The target is a peptidase C39-like domain-containing protein from Erysipelotrichales.

Target sequence: MARVLNSYLFPGTSIPSADEPGYHVQTLSPDDHTQDASDTFSRRCVQNIDDGYPVFAAVDLNALYPALAHANHMVIVIGYEKNKDQITSYYIIDPYPPVQDEVHRGLKQFTAQELVRAILVNEEPAYIW

Starting binder sequence: MAKLILINPNSKNGETVVEISDKEEIVEYVDDDGRTYTAKVVPKKQGDKVIVKFILKDEKTGKEKTVEIEVPGDDDDVEVRINIVALILYYLN

Structure prediction before any mutation:
């Protein structure tokens, strides 16, 4: 299970204490309005990435990779593409070896729609920002 | 041309702007322990897109990794922002 927990950190990144501005957990519900969730995620990704911090997203593995089974999976959002003021896609690192390739390793690009959908359809929708 | 911006706390204003052209760029990151990493950024046009190769190097050990992204090459309204430190640390550590 690729859950994002406070006790699991990527090398070179520290967990902010409870008293610091830093990583926060956002959980989502199937009842959430998709566009509102997308807008909030977009704003938080811009804030974090521009400040030099990643966003950790729990996604449905099958939603990103249709040939794979449904599973609670984690990806690391490290960049974005925008057209004017609208995010069109995200750059992520996927640490899962079976989806890596020789040219890109784990570095992937998904449309903003694809990634937000993958979060929302996951069995435990959440991200850390 | 699209603009590629590399987020790096060691850069002036926290970022380095890479013009997407045939010219290379070198970005340096020095961690809190003084360990130096470099990212050589090598854009190459392929039709209406640009393949951007990042050659990531740990200058102490010589360990090197290459990773590529694809960006739009001919759209002045497009901006790509990448946390280059995240790439460096993930792929070299």
């Amino acid at each position: 299970m690729a859950r994002v927990l406070n006790s699991y950190l990527f090398p070179g990144t520290s967990i902010p204490s409870a008293d610091e501005p830093g990583y926060h957990v956002q959980t989502l519900s199937p009842d959430d309005h998709t566009q509102d969730a997308s807008d909030t995620f977009s704003r938080r990704c811009v804030q974090n990435i521009d400040d030099g911090y990643p966003v950790f997203a729990a996604v449905d593995l099958n939603a990103l990779y249709p040939a794979l089974a449904h599973a609670n999976h984690m990806v690391i959002v490290i960049g974005y593409e925008k057209n004017k003021d609208q995010i069109t896609s995200y750059y992520i690192i996927d640490p899962y070896p079976p989806v890596q390739d020789e040219v890109h390793r784990g570095l992937k690009q998904f449309t903003a729609q694809e990634l937000v959908r993958a979060i929302l359809v996951n069995e435990e929708p959440a991200y850390i920002w | 041309m699209a603009k590629l911006i590399l987020i790096n706390p060691n850069s002036k204003n926290g970022e380095t702007v890479v013009e997407i052209s045939d010219k290379e760029e070198i970005v340096e990151y020095v961690d809190d322990d003084g360990r130096t990493y470099t990212a050589k950024v090598v854009p190459k046009k392929q039709g209406d897109k640009v393949i951007v190769k990042f050659i990531l190097k740990d200058e102490k050990t010589g360990k090197e990794k290459t990773v590529e992204i694809e960006v739009p090459g001919d759209d002045d309204d497009v901006e790509v922002r990448i946390n280059i430190v995240a790439l460096i640390l993930y792929y070299l550590n």

All structures and outcomes described here are computed predictions, and none has been verified by measurement.

Round 1 applies D75M and Y91W to the starting binder, which serves as the baseline, and predicted binding to the target is lower. Binder position 75, in a loop, only grazes target Asn83 with either side chain. On the binder's helix, Tyr91 rests against target Arg105 and hydrogen bonds to the backbone of Gly106 and Leu107. Tryptophan spreads over these residues and Ile93 but forms no such bonds. Losing them is a plausible cost, although the two replacements are not tested separately.

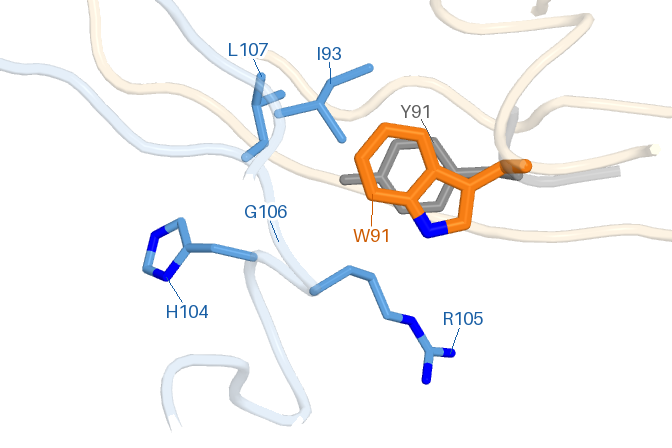
Y91W with the old side chain in gray, the new one in orange, and target Ile93, His104, Arg105, Gly106 and Leu107 in blue. These views use one predicted model apiece and draw its polar contacts as dashes; the text goes by what most predictions agree on, which may be fewer bonds.

In round 2, I69P and V80S send predicted affinity down. Both lie in binder strands. Proline at 69 keeps isoleucine's contact with target Leu107 but no longer reaches target Tyr91, and neighboring binder Glu70 loses its backbone hydrogen bond to that tyrosine. Serine at 80 gains a hydrogen bond to the same tyrosine while releasing target Glu81. Proline lacks an amide hydrogen and suits strands poorly, which may contribute.

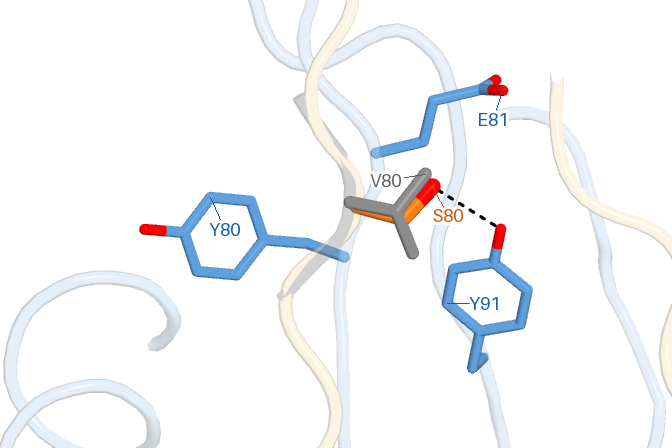
V80S beside target Tyr80, Glu81 and Tyr91.

In round 3, the binding prediction for L87I is no change. This helix position of the binder stays against target Leu107 and exchanges Ile93 for Ile78. One aliphatic contact appears to substitute for another, and the baseline keeps leucine.

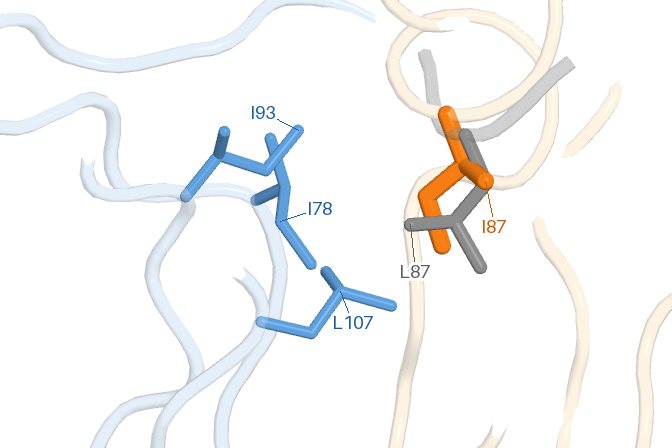
L87I among target Ile78, Ile93 and Leu107.

Round 4 combines L6E and Y90F, a pair predicted to be a large setback. Binder position 6 has no stable contact with the target in either form, and phenylalanine at 90 lies against target Ile93 and Pro95 just as tyrosine does. Binder Glu70 loses its backbone bond to target Tyr91, but the contacts do little to explain so large a drop. A charge in place of a hydrophobic strand residue could disturb the binder's own fold.

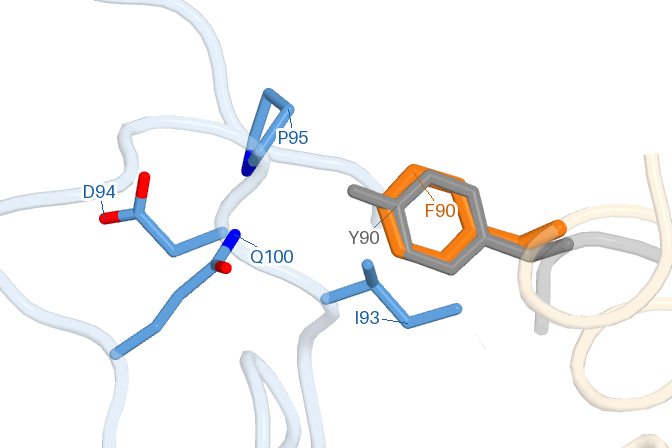
Y90F near target Ile93, Asp94, Pro95 and Gln100.

For E70A with I82A, in round 5, modelled binding is lower. Binder position 70 bonds to target Tyr91 through its backbone, which alanine preserves. Binder Ile82 fills the space against target Ile78 and Tyr91, whereas alanine only brushes Ile78 and Gly79. The lost hydrophobic packing is the likelier cause, though it is not isolated.

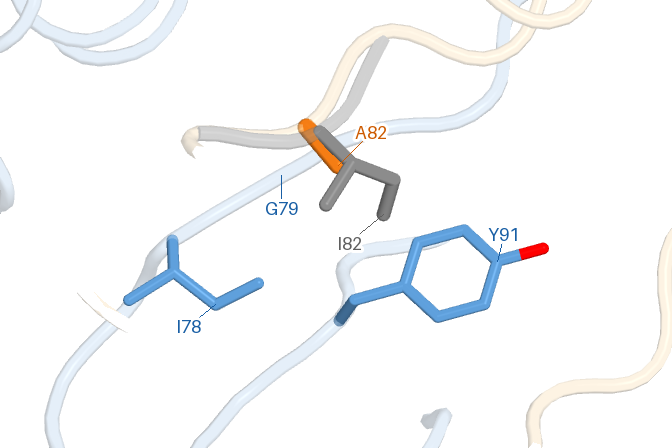
I82A beside target Ile78, Gly79 and Tyr91.

In round 6, D77E leaves predicted affinity flat. This binder loop residue keeps its backbone hydrogen bond and packing with target Lys84, and the longer glutamate adds a salt bridge to the lysine. Meanwhile, the binder's helix loses some contact with target Ile93 and Pro95. The added charge pair brings no net benefit and is not retained.

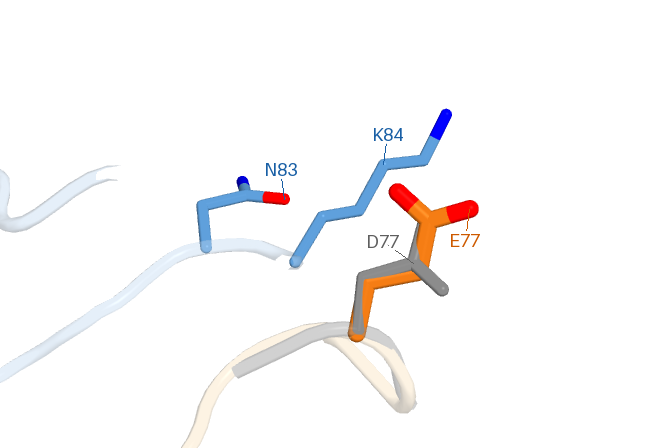
D77E beside target Asn83 and Lys84.

In round 7, the binding prediction for V80Y with N83P is a large loss. Tyrosine at binder position 80 keeps valine's contacts with target Glu81 and Tyr91 and adds a hydrogen bond to Glu81. Binder Asn83 hydrogen bonds to the backbone of target Gly52 and pairs, backbone to backbone, with target Ile78. Proline makes neither bond and merely rests on Ile78. Disruption at this end of the paired strands probably matters, although the bulk of the tyrosine may also count.

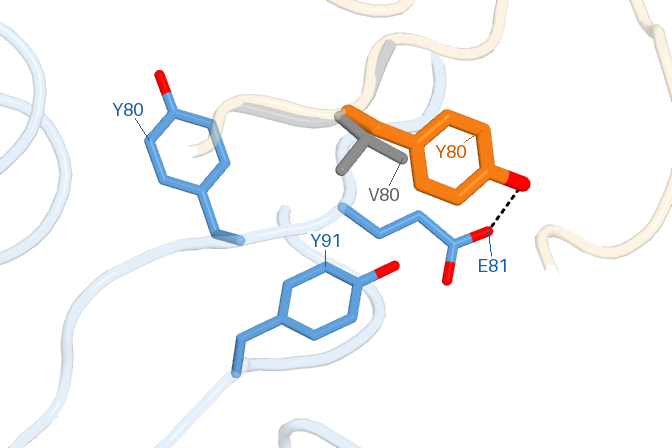
V80Y beside target Tyr80, Glu81 and Tyr91.

Round 8 introduces V71A, which is likely neutral for binding. Binder Val71 makes only a glancing contact with target Tyr91, and alanine makes no steady one, so there seems to be little to lose. The baseline remains the starting binder.

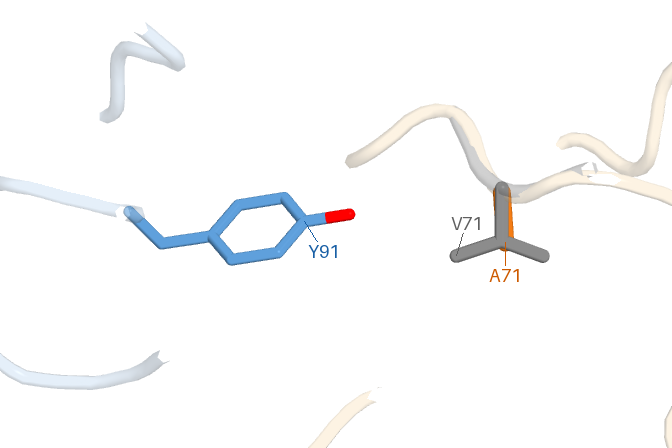
V71A near target Tyr91.

For I69L, in round 9, predicted binding is higher. Both isomers sit in the binder strand against target Tyr91 and Leu107. Binder Thr66 gains a backbone hydrogen bond to target Arg105, while binder Val67, Glu70 and Leu87 each give up an interaction. These shifts do not clearly explain the gain. Leucine branches farther from the backbone and may simply fit this hydrophobic surface better. I69L enters the baseline.

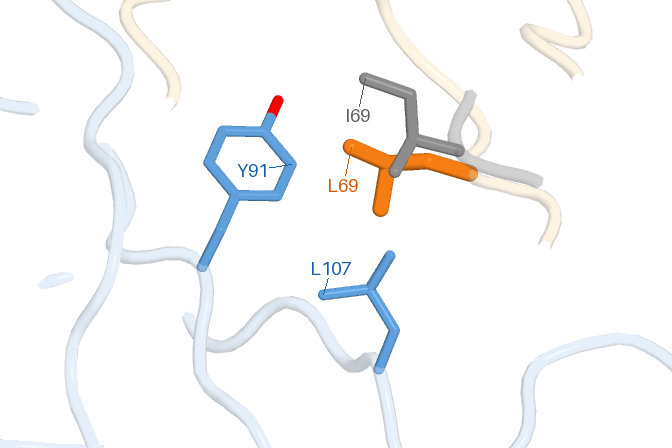
I69L against target Tyr91 and Leu107.

In round 10, R81N holds computed affinity level. Binder Arg81 forms a salt bridge with target Asp50 but also sits near the like charge of target Lys82. Asparagine removes both the attraction and the repulsion, and it keeps the backbone pairing and packing with target Tyr80. The electrostatic changes may offset each other, or both may be minor. Arginine stays in the baseline.

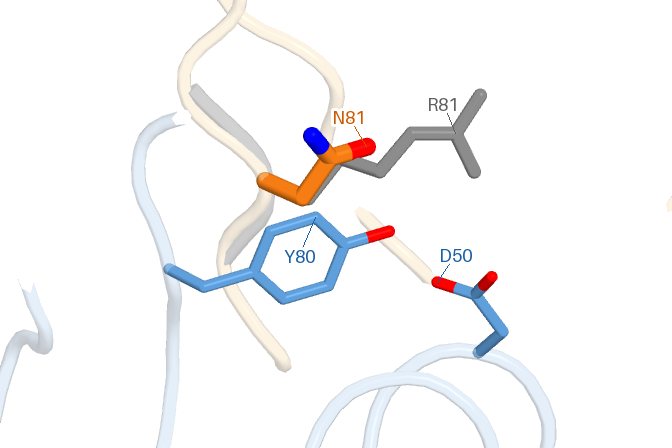
R81N beside target Asp50 and Tyr80.

In round 11, the binding prediction for Y90F alone is a loss. In the current baseline, binder Tyr90 contacts target Phe10, Ile76 and Ile93. Phenylalanine keeps the isoleucines but trades Phe10 for Pro95, and binder Leu87 slips from target Ile78 to Ile93. The hydroxyl has no evident hydrogen bond to the target, so its role is uncertain, but it may help seat the helix. This result suggests that Y90F also contributes to the decline in round 4.

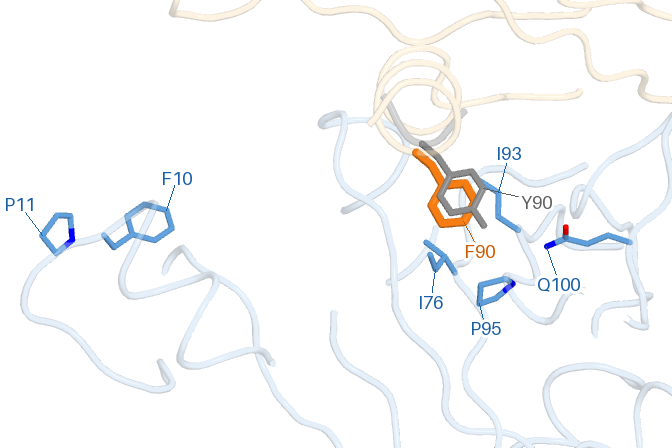
Y90F among target Phe10, Pro11, Ile76, Ile93, Pro95 and Gln100.

Round 12 introduces L87F, predicted to be a severe setback. Binder Leu87 rests on target Ile78, whereas phenylalanine lies against Leu107 instead. One helical turn away, binder Tyr91 loses its hydrogen bond to the backbone of target Arg105. Since isoleucine is tolerated here, the site seems to accommodate a compact aliphatic group more readily than a rigid aromatic ring.

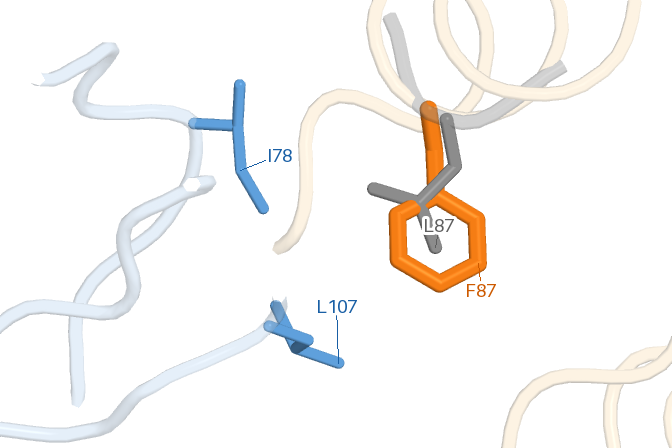
L87F beside target Ile78 and Leu107.

For E68Q with L87I, in round 13, modelled binding is higher. Glutamine removes a negative charge from the binder strand while preserving the backbone pairing and packing with target Val103. Isoleucine at 87 touches both target Ile78 and Leu107, where leucine reaches only Ile78. Binder Val67 also regains target Leu107, and binder Glu70 gains a hydrogen bond and packing with target His104. L87I alone is neutral on the earlier baseline and E68Q is never tested alone, so neither can be credited individually. Both join I69L in the baseline.

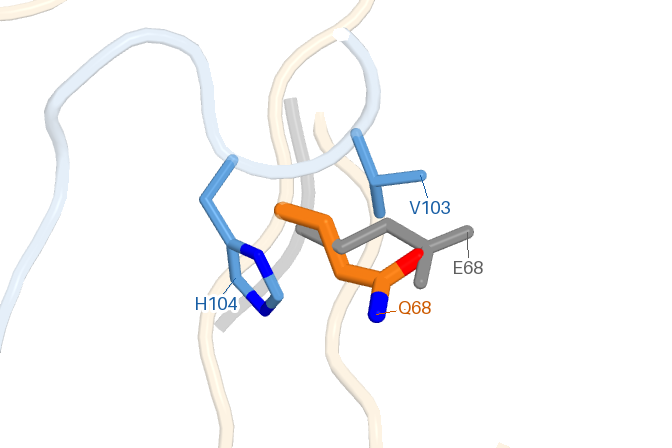
E68Q beside target Val103 and His104.

In round 14, predicted affinity stays flat with K65E. Binder Lys65 lies close to the like charge of target Arg105, and glutamate turns that repulsion into a salt bridge. Charge pairs open to water often contribute little, which may be the case here. The replacement is not carried forward.

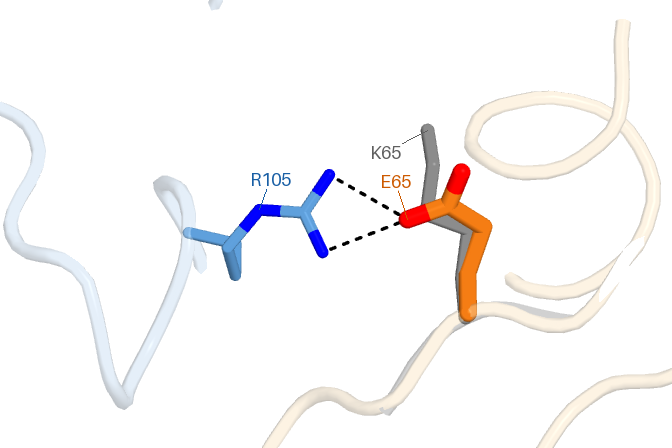
K65E near target Arg105.

In round 15, the binding prediction for V80A is no change. Alanine in this binder strand still touches target Tyr91 but no longer reaches Glu81. Binder Arg81 gains a hydrogen bond to target Tyr80, while binder Ile82 loses contact with target Ile78. A methyl group apparently suffices at position 80, though the baseline retains valine.

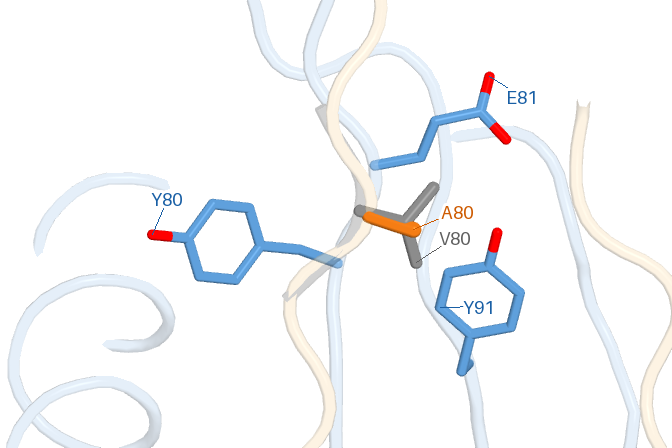
V80A beside target Tyr80, Glu81 and Tyr91.

Round 16 introduces V67W, which is likely a major setback. Binder Val67 sits against target Arg105 and Leu107. Tryptophan keeps Leu107 but leaves Arg105 for His104, and binder Glu70 loses its hydrogen bond and packing with that histidine. Binder Tyr90 also separates from target Ile76. The indole appears too large for this spot and may displace the surrounding interface.

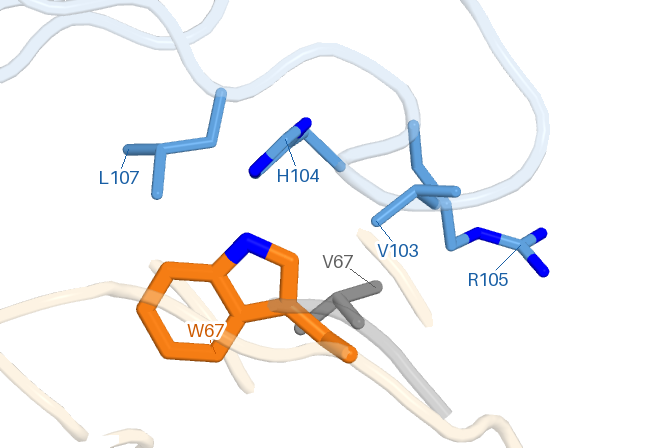
V67W among target Val103, His104, Arg105 and Leu107.

For E70F with Y91L, in round 17, predicted binding is much lower. Phenylalanine at binder position 70 gives up the interactions with target His104 and makes a backbone bond to target Tyr91 instead. Binder Tyr91 spans target Ile93, Arg105 and Leu107 and hydrogen bonds to the Arg105 backbone, whereas leucine keeps only the packing on Arg105. Binder Ile87 also loses target Leu107. Removing the tyrosine plausibly weakens this whole patch, but the effects of the two replacements cannot be separated.

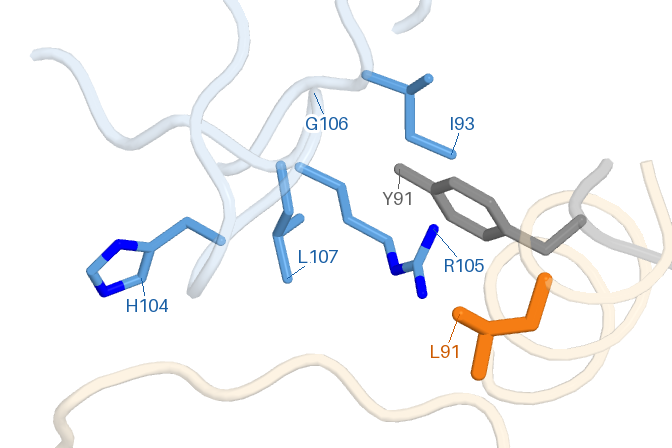
Y91L among target Ile93, His104, Arg105, Gly106 and Leu107.

In round 18, P72L and E79Q leave computed affinity level. Leucine at binder position 72 only skims target Glu81, which proline contacts more fully. Glutamine at 79 retains glutamate's backbone pairing and packing with target Lys82. The salt bridge seen there in the starting binder is already absent from the baseline, so removing the charge probably costs little. Neither replacement is kept.

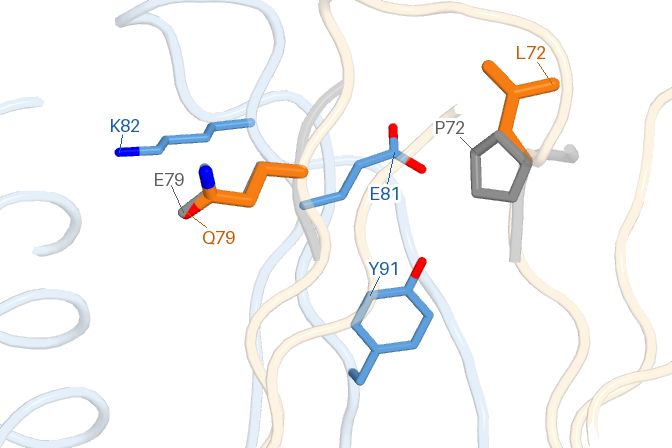
E79Q and P72L near target Glu81, Lys82 and Tyr91.

In round 19, the binding prediction for E70S with E79Q is no change. Binder Gln79 again preserves the pairing with target Lys82. Serine at binder position 70 loses the hydrogen bond and packing with target His104 and lies only loosely against target Tyr91 and Gln109. The histidine contact therefore seems dispensable, and its loss alone is unlikely to explain rounds 16 and 17. The baseline is unchanged.

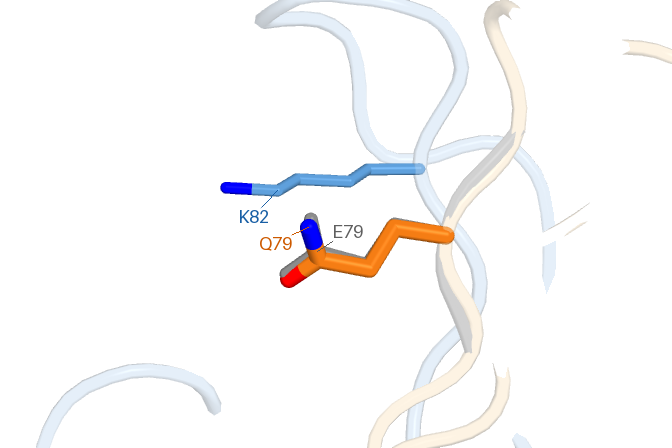
E79Q beside target Lys82.

The best design overall is the baseline reached in round 13, carrying E68Q, I69L and L87I. It is predicted to bind better than the starting binder, and its interface is modelled with confidence.

Final binder sequence: MAKLILINPNSKNGETVVEISDKEEIVEYVDDDGRTYTAKVVPKKQGDKVIVKFILKDEKTGKEKTVQLEVPGDDDDVEVRINIVAIILYYLN

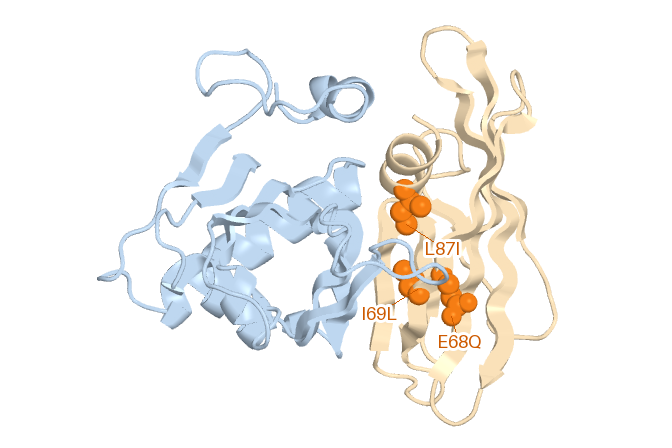
The final complex, with the target in pale blue, the binder in pale orange, and the side chains that differ from the start as orange spheres.

The predictions favor a binder that combines backbone pairing with closely fitted hydrophobic packing. Binder residues 77, 79, 81 and 83 pair with target Lys84, Lys82, Tyr80 and Ile78, respectively, and binder residue 68 pairs with target Val103. The pairing survives the side-chain changes at 68, 77, 79 and 81. Proline at 83 breaks it locally, and proline at either 69 or 83 appears only in pairs with weaker predicted binding.

Against target Ile78, Tyr91 and Leu107, the predictions favor aliphatic side chains of moderate size: valine at binder position 67, leucine at 69, isoleucine or leucine at 87, and probably isoleucine at 82. Tryptophan at 67 and phenylalanine at 87 are the clearest choices to avoid. On the binder's helix, tyrosine is preferred to phenylalanine at 90, against target Ile76 and Ile93. Tyrosine also appears preferable at 91, where it combines broad packing with a hydrogen bond to the backbone of the target's Arg105 loop, although its alternatives are tested only in pairs.

Binder positions 70, 71, 72 and 80 tolerate at least some change, and glutamine at 68 is favored in combination with isoleucine at 87. Adding salt bridges to target Lys84 or Arg105, or removing the one to Asp50, leaves predicted binding about the same. The predictions thus favor an intact strand pairing and well-sized side chains over added charge pairs.